The target was an AraC family transcriptional regulator from Pseudomonas sp. v388, and the sequence used may represent a single domain of the protein.

Target sequence: MMNSITRPLSISQVAQGCSLSRSHFSRAFKKNTGYSPQDWFLHAKIERSKQLLESGMPITQVSLECGFADQSHFTRTFTRKTGQSPMAWRRAQIRD

The site lay in the C-terminal half of this sequence and comprised helical segments, their connecting loops and the end of the chain. The binder was a nanobody (VHH), numbered here sequentially rather than by an antibody scheme.

Starting nanobody: DVQLVESGGGLVQAGGSLRLSCAASGFTSKYDWMYWGRQAPGKGREWVSGISSSGRRKAYASSVKGRFTISRDNAKNTLYLQMNNLKPEDTALYYCVKEVYYDDPATGEPMAKGYWGQGTQVTVSS

Co-folded model of the target and the binder:
Amino acid sequence: MMNSITRPLSISQVAQGCSLSRSHFSRAFKKNTGYSPQDWFLHAKIERSKQLLESGMPITQVSLECGFADQSHFTRTFTRKTGQSPMAWRRAQIRD
Amino acid sequence: DVQLVESGGGLVQAGGSLRLSCAASGFTSKYDWMYWGRQAPGKGREWVSGISSSGRRKAYASSVKGRFTISRDNAKNTLYLQMNNLKPEDTALYYCVKEVYYDDPATGEPMAKGYWGQGTQVTVSS
């Protein structure tokens, strides 16, 4: 438990918490976990996007599959979090 | 000028097979993945399968994995999709796709844009 790296189906768990107001949910989540739900969810989205990029899914589809509103937001966020654009990441991880 | 022309669609009974082709011209995709998408009536576009420039890496949507096989012949600039054990839910317009990468002129961000062929209709009867 202390070092549990449970791969979450946590996108669905975060969505299940939406019965509360967003402010109340955020405060409770952060109090219990140390992270805002938005930060946690964003990290999960980026990790999933890495796996999909490595599998060869089109960048336009990866952004949609991971729930980003548009490709521009996906690209900025991915680059900020990883240091590379989604295309550069895929090229660096996949030697072809 | 990129051109993508799909062929090989048709009407087939459930359990049957078809092989789709996509002839590409006008741009050499040295480092680019190519892929197949499909669009069923009343639905959005769905990614089906992708293949790396060398053909060594292949990927499939979970709905088609084990039934569809993507391949390419780089000497002919042609992409293929072998579809086996077809199901009625595979009924769709199938199109090949090339992603082109560019920097957004307004923000400088690296972006992707897909170019789509006309498509070839696949209809699977029960």

All structures and outcomes below were predicted computationally, and none was tested in the laboratory. Each round made replacements in the current lead, initially the starting nanobody. Residues belong to the binder unless identified as the target's.

Round 1 introduced Y31F/R57N/E109R/M111I across the three complementarity-determining regions (CDRs) and was expected to reduce affinity. Neither this variant nor the starting nanobody could be placed reliably on the target, so no contacts explained the difference. The variant was discarded.

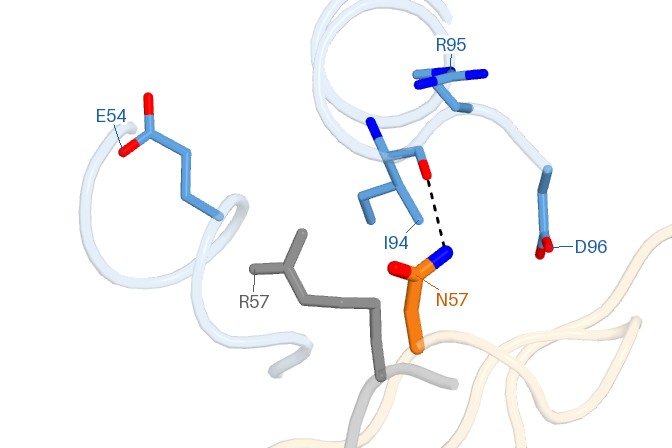
R57N is shown near target E54, I94, R95 and D96, with the old side chain in gray, the new one in orange and target residues in blue. Dashes in these pictures mark polar contacts in a single prediction; the text goes by what most predictions agree on, which may be fewer bonds.

In round 2, the CDR3 replacement P110V was computed to be neutral. The binding mode was uncertain with either proline or valine, and the starting nanobody remained the current lead.

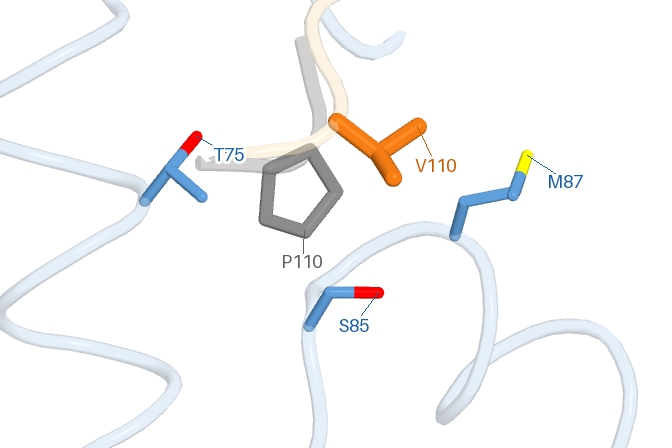
P110V is shown with target T75, S85 and M87.

Round 3 tested E109T, also in CDR3, which was expected to enhance affinity. The nanobody now adopted a well-defined pose, with T109 resting against T75 on a target helix. A short, uncharged side chain may have suited this surface better than a long, charged one, consistent with the arginine tried among the replacements of round 1. E109T was carried forward.

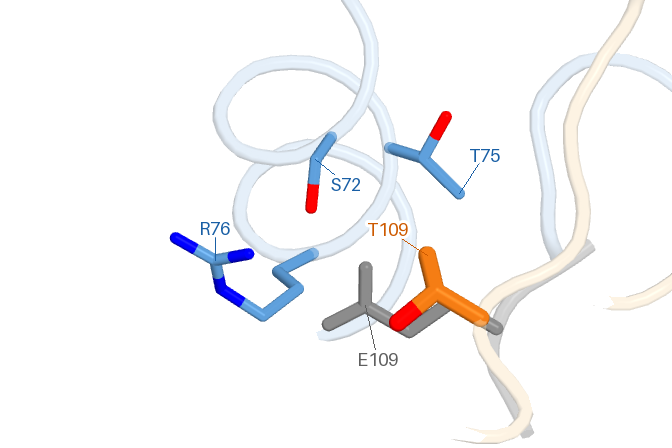
E109T is shown beside target S72, T75 and R76.

The round 4 variant, Y31R/Y35G/R57S/E99L, was expected to be a much weaker binder. In the current lead, Y35 of CDR1 and E99 of CDR3 both lay against target P58 and engaged target R90, through a hydrogen bond and a salt bridge, respectively. E99 also hydrogen-bonded to the backbone of target I59 and T60, while R57 contacted target I94 and Y31 only grazed target R91. The variant had no reliable pose and was dropped. Glycine and leucine could not supply the polar groups that met target R90, a plausible cause, although no replacement was tested separately.

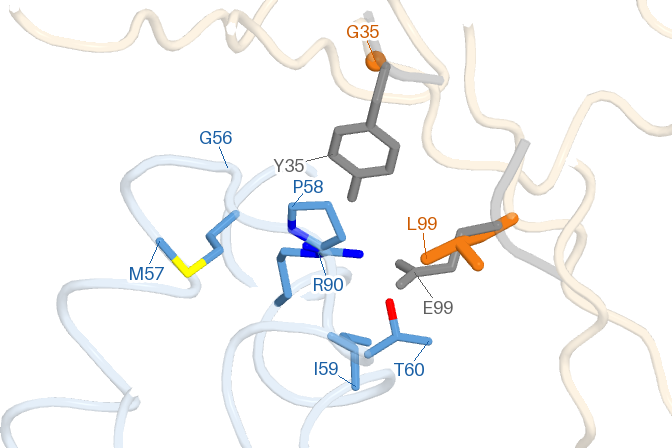
E99L and Y35G are overlaid on the earlier design's pose, near target P58, I59, T60 and R90.

In round 5, G114D in CDR3 was computed to be favorable. Glycine had scarcely reached target T60, whereas aspartate formed a hydrogen bond with it, suggesting that the gain came from giving this threonine an acceptor. Nearby, Y35 gained contact with target M57, while E99 lost its contact with target P58 and its bond to the backbone of target T60. The current lead became E109T/G114D.

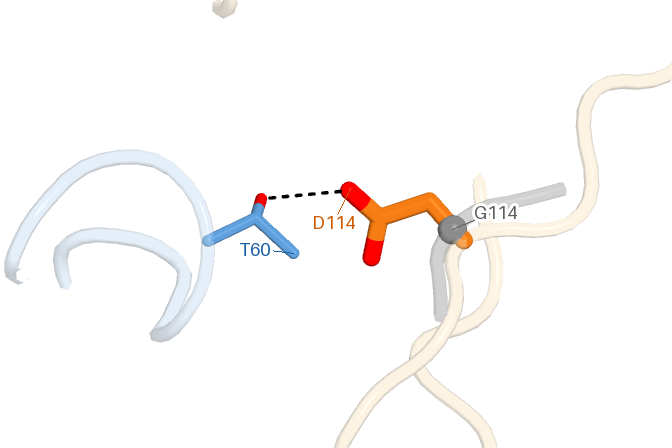
G114D is shown next to target T60.

Round 6 combined R57H/P110V and was expected to yield a stronger binder. In CDR2, H57 preserved the arginine's contact with target I94, added a hydrogen bond to that residue's backbone and reached target D96. V110 lay against target S85 and M87 as proline had, but lost a backbone hydrogen bond to target T75. In addition, T107 met target R76, and T109 packed against and hydrogen-bonded to target T79. The compact, polar imidazole may have fitted the target's tail well, but the credit could not be divided, since P110V alone had been tested only in a design without a settled pose. Both were retained.

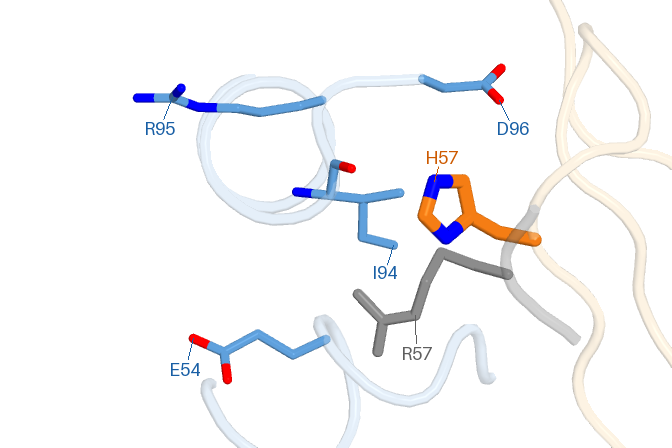
R57H is shown with target E54, I94, R95 and D96.

W33I/H57R/M111D/K113I, examined in round 7, was computed to be strongly unfavorable. W33 of CDR1 had rested against target G56, R90 and I94, and M111 of CDR3 against target Q71, S72 and T75, whereas K113 had no persistent partner. The variant could not be positioned with confidence and was rejected. Removing the indole, reversing the histidine replacement and putting a charge where methionine had packed could each have contributed.

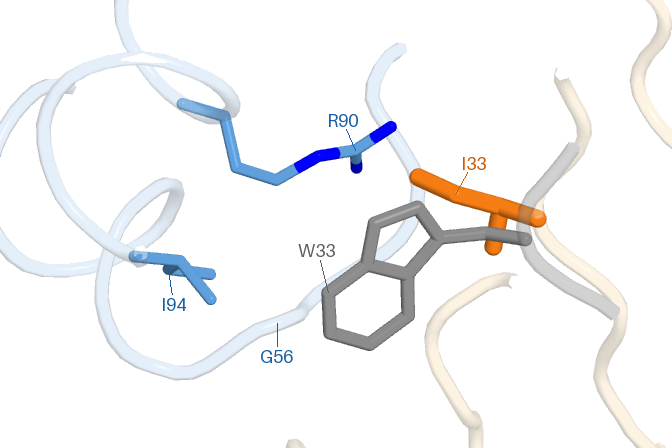
W33I is superimposed on the earlier design's pose, with target G56, R90 and I94.

In round 8, S52N/A106S was expected to leave affinity essentially unchanged. N52 in CDR2 kept the serine's hydrogen bond to target D96 but not its packing. S53 and S54 lost their hydrogen bonds to the same aspartate, and S54 packed against it instead. Position 106 in CDR3 made no lasting contact as either alanine or serine. Neither replacement was adopted.

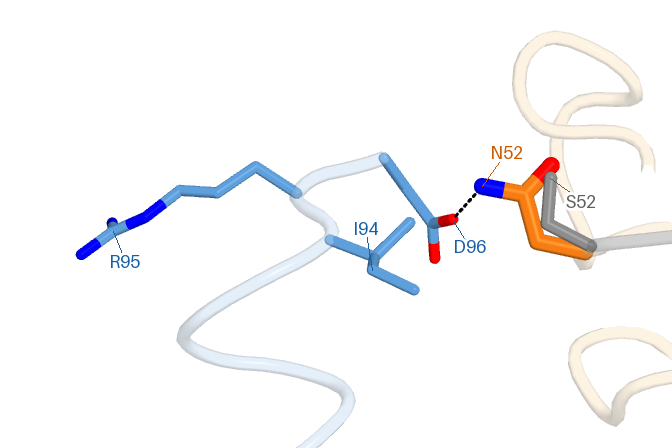
S52N is shown near target I94, R95 and D96.

Round 9 brought W33Y/S52N/S54V/M111G, which was expected to reduce affinity sharply. No dependable pose remained, and the current lead stood. Tyrosine offered a smaller ring than W33, valine lacked the hydroxyl through which S54 had bonded to target D96, and glycine removed the methionine side chain from the helix bearing target Q71, S72 and T75. Any of these losses might have mattered.

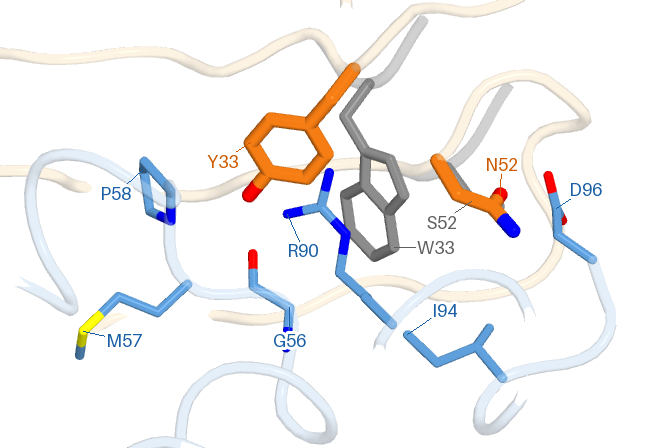
W33Y and S52N are laid onto the earlier design's pose, near target G56, R90, I94 and D96.

For round 10, K30R/H57R/A106R/M111N was expected to give a far weaker binder. Its placement was uncertain, and it was set aside. Because K30 and A106 had made no stable contacts, the likelier causes were the loss of H57 at the target's tail and the shorter, polar side chain at position 111. An effect of the added positive charge could not be excluded.

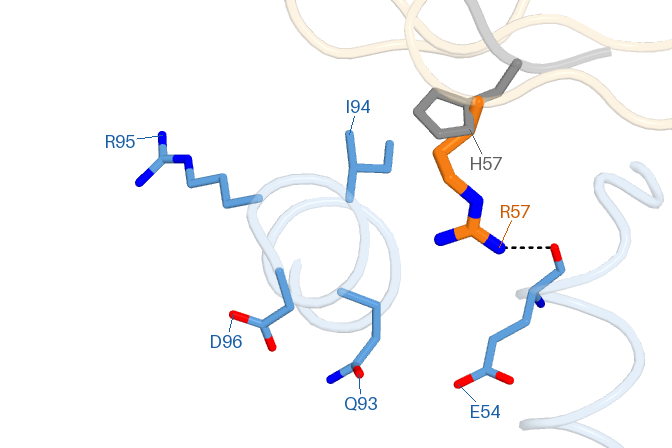
H57R is shown with target E54, Q93, I94, R95 and D96.

Round 11 tested S52N alone, and its computed effect was negligible. Asparagine again bonded to target D96, while S53 and S54 gave up their hydrogen bonds to it. Either small polar residue therefore seemed acceptable at position 52, and the similarity to round 8 implied that A106S had done little. The current lead kept S52.

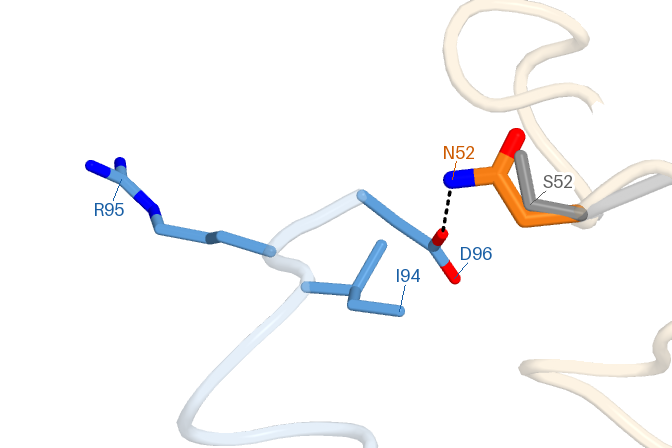
S52N is shown beside target I94, R95 and D96.

In round 12, Y35V/A112F was computed to be highly unfavorable. Y35 had lain over target M57 and P58 while hydrogen-bonding to target R90 and the backbone of target G56. A112 in CDR3 had sat against target I59, with its backbone bonded to target Q71. Valine lacked the tyrosine's reach and hydroxyl, and phenylalanine may have been too bulky for the alanine's place. The variant had no well-supported pose and was not kept.

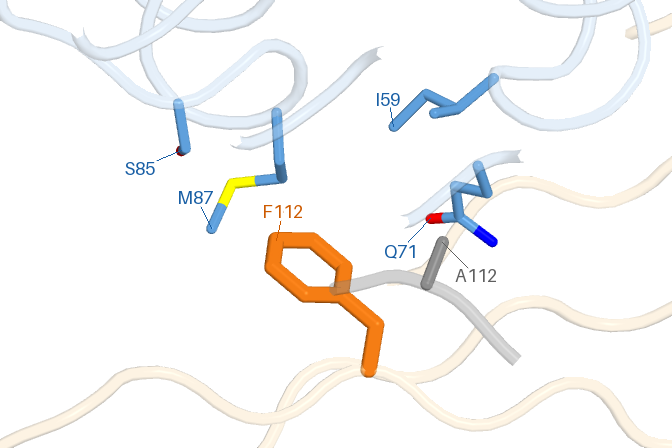
A112F is overlaid on the earlier design's pose, among target I59, Q71, S85 and M87.

Round 13 introduced K30R/Y31S/S52N/T109S, which was expected to enhance affinity. In CDR1, R30 and S31 brushed target M87 and R91, respectively, where their predecessors had no consistent contact, and the neighboring D32 gained a salt bridge to target R91. S109 kept the hydrogen bond and packing with target T79 but no longer touched target T75. N52 behaved much as before, and the hydrogen bond from H57 moved along the target backbone from I94 to R95. The new salt bridge was a possible source of the gain, but only S52N had been tested alone, and it had been neutral. All four replacements entered the current lead.

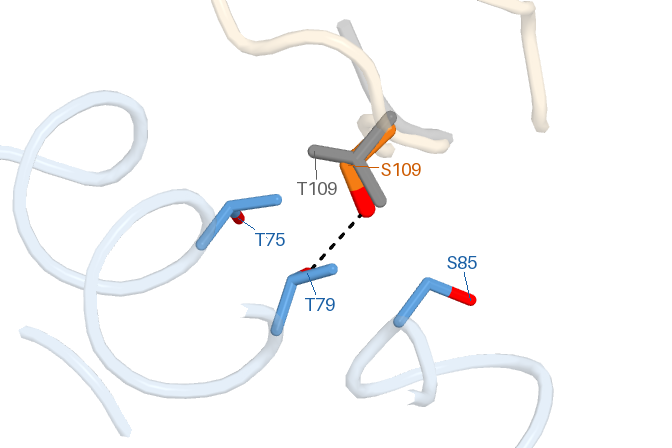
T109S is shown with target T75, T79 and S85.

Y35R/S54K/H57Q/Y101N, in round 14, was expected to reduce affinity greatly. Y101 of CDR3 had contacted target M87 and, like Y35, hydrogen-bonded to target R90, while S54 and H57 had engaged the target's tail. The variant lost a defined binding mode and was discarded. Removing both tyrosines and placing a positive charge near target R90 offered one explanation, although the CDR2 replacements may also have played a part.

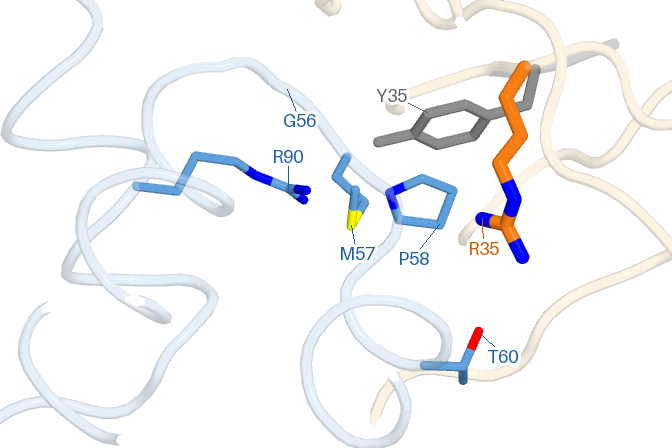
Y35R is superimposed on the earlier design's pose, near target G56, M57, P58, T60 and R90.

In round 15, the single replacement W33T was expected to produce a much weaker binder. Without the tryptophan spanning target G56, R90 and I94, the nanobody could no longer be placed reliably. The broad, flat indole probably covered a surface that smaller side chains could not, which also fitted the isoleucine and tyrosine variants of rounds 7 and 9. W33 was retained.

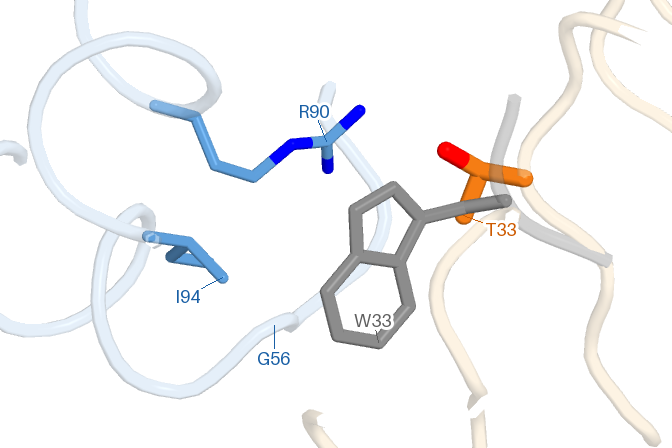
W33T is laid onto the earlier design's pose, beside target G56, R90 and I94.

Round 16 tested Y35T/S54N/A59S/Y101N, a combination computed to be very unfavorable. T35 and N101 still touched target P58 and M87, respectively, but neither bonded to target R90, and N54 only skimmed the target's tail. The pose shifted: position 59 in CDR2 left target G56 to bond with the backbone of target S55, and framework W47 moved from target P58 and Q61 to that same serine. D32 also lost its salt bridge. The new contacts apparently did not compensate for those lost, and the current lead was unchanged.

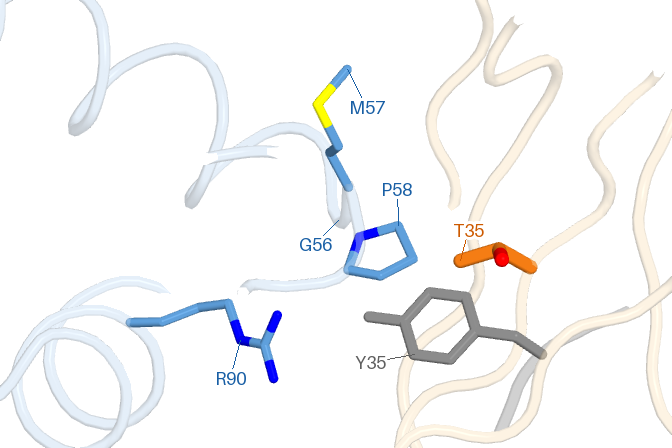
Y35T is shown with target G56, M57, P58 and R90.

In round 17, V110P/A112F was expected to reduce affinity substantially. F112 contacted target I59, Q71 and M87 but lacked the alanine's backbone hydrogen bond to target Q71, while P110 touched target S85 without reaching target M87. The hydrogen bonds from Y101 to target R90 and from S109 to target T79 also disappeared, although D32 gained a salt bridge to target R90. The larger ring may have bought extra packing by displacing CDR3 from its polar partners, but A112F was never tested alone. The pair was rejected.

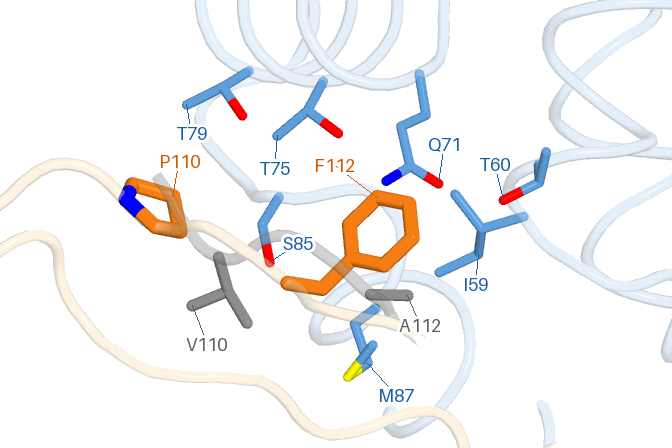
A112F and V110P are shown near target I59, Q71, T79, S85 and M87.

The best design was thus that of round 13, carrying K30R/Y31S/S52N/R57H/E109S/P110V/G114D relative to the start. It had a confidently predicted interface and was expected to be a far stronger binder than the starting nanobody.

Final nanobody: DVQLVESGGGLVQAGGSLRLSCAASGFTSRSDWMYWGRQAPGKGREWVSGINSSGRHKAYASSVKGRFTISRDNAKNTLYLQMNNLKPEDTALYYCVKEVYYDDPATGSVMAKDYWGQGTQVTVSS

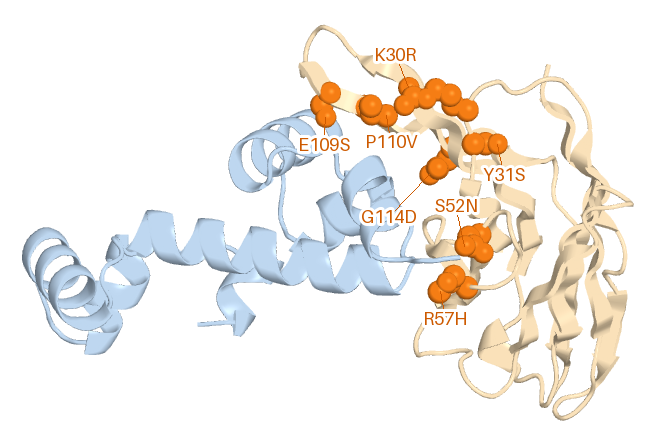
The whole final complex is shown with the target in pale blue, the binder in pale orange and the side chains that differ from the start as orange spheres.

Overall, the predictions favored an aromatic and acidic core facing target R90 and the target segment from G56 to I59. Tryptophan at position 33 had the most direct support. Y35, Y101 and E99 combined packing with polar bonds to target R90, although their importance was inferred from combined replacements. Further along CDR3, the favored residues were a small hydroxyl-bearing one at 109 near target T75 and T79, valine at 110 against target S85 and M87, methionine at 111 along the helix bearing target Q71, alanine at 112 beside target I59, and aspartate at 114 for target T60. At the periphery, D32 paired with target R91, while H57 and small polar residues at 52 and 54 met the target's tail.

The predictions disfavored a smaller side chain at 33 and a long, charged one at 109. Less directly, they argued against removing the polar partners of target R90, putting glycine or a short polar residue at 111, and placing a bulky ring at 112, even where that ring added contacts.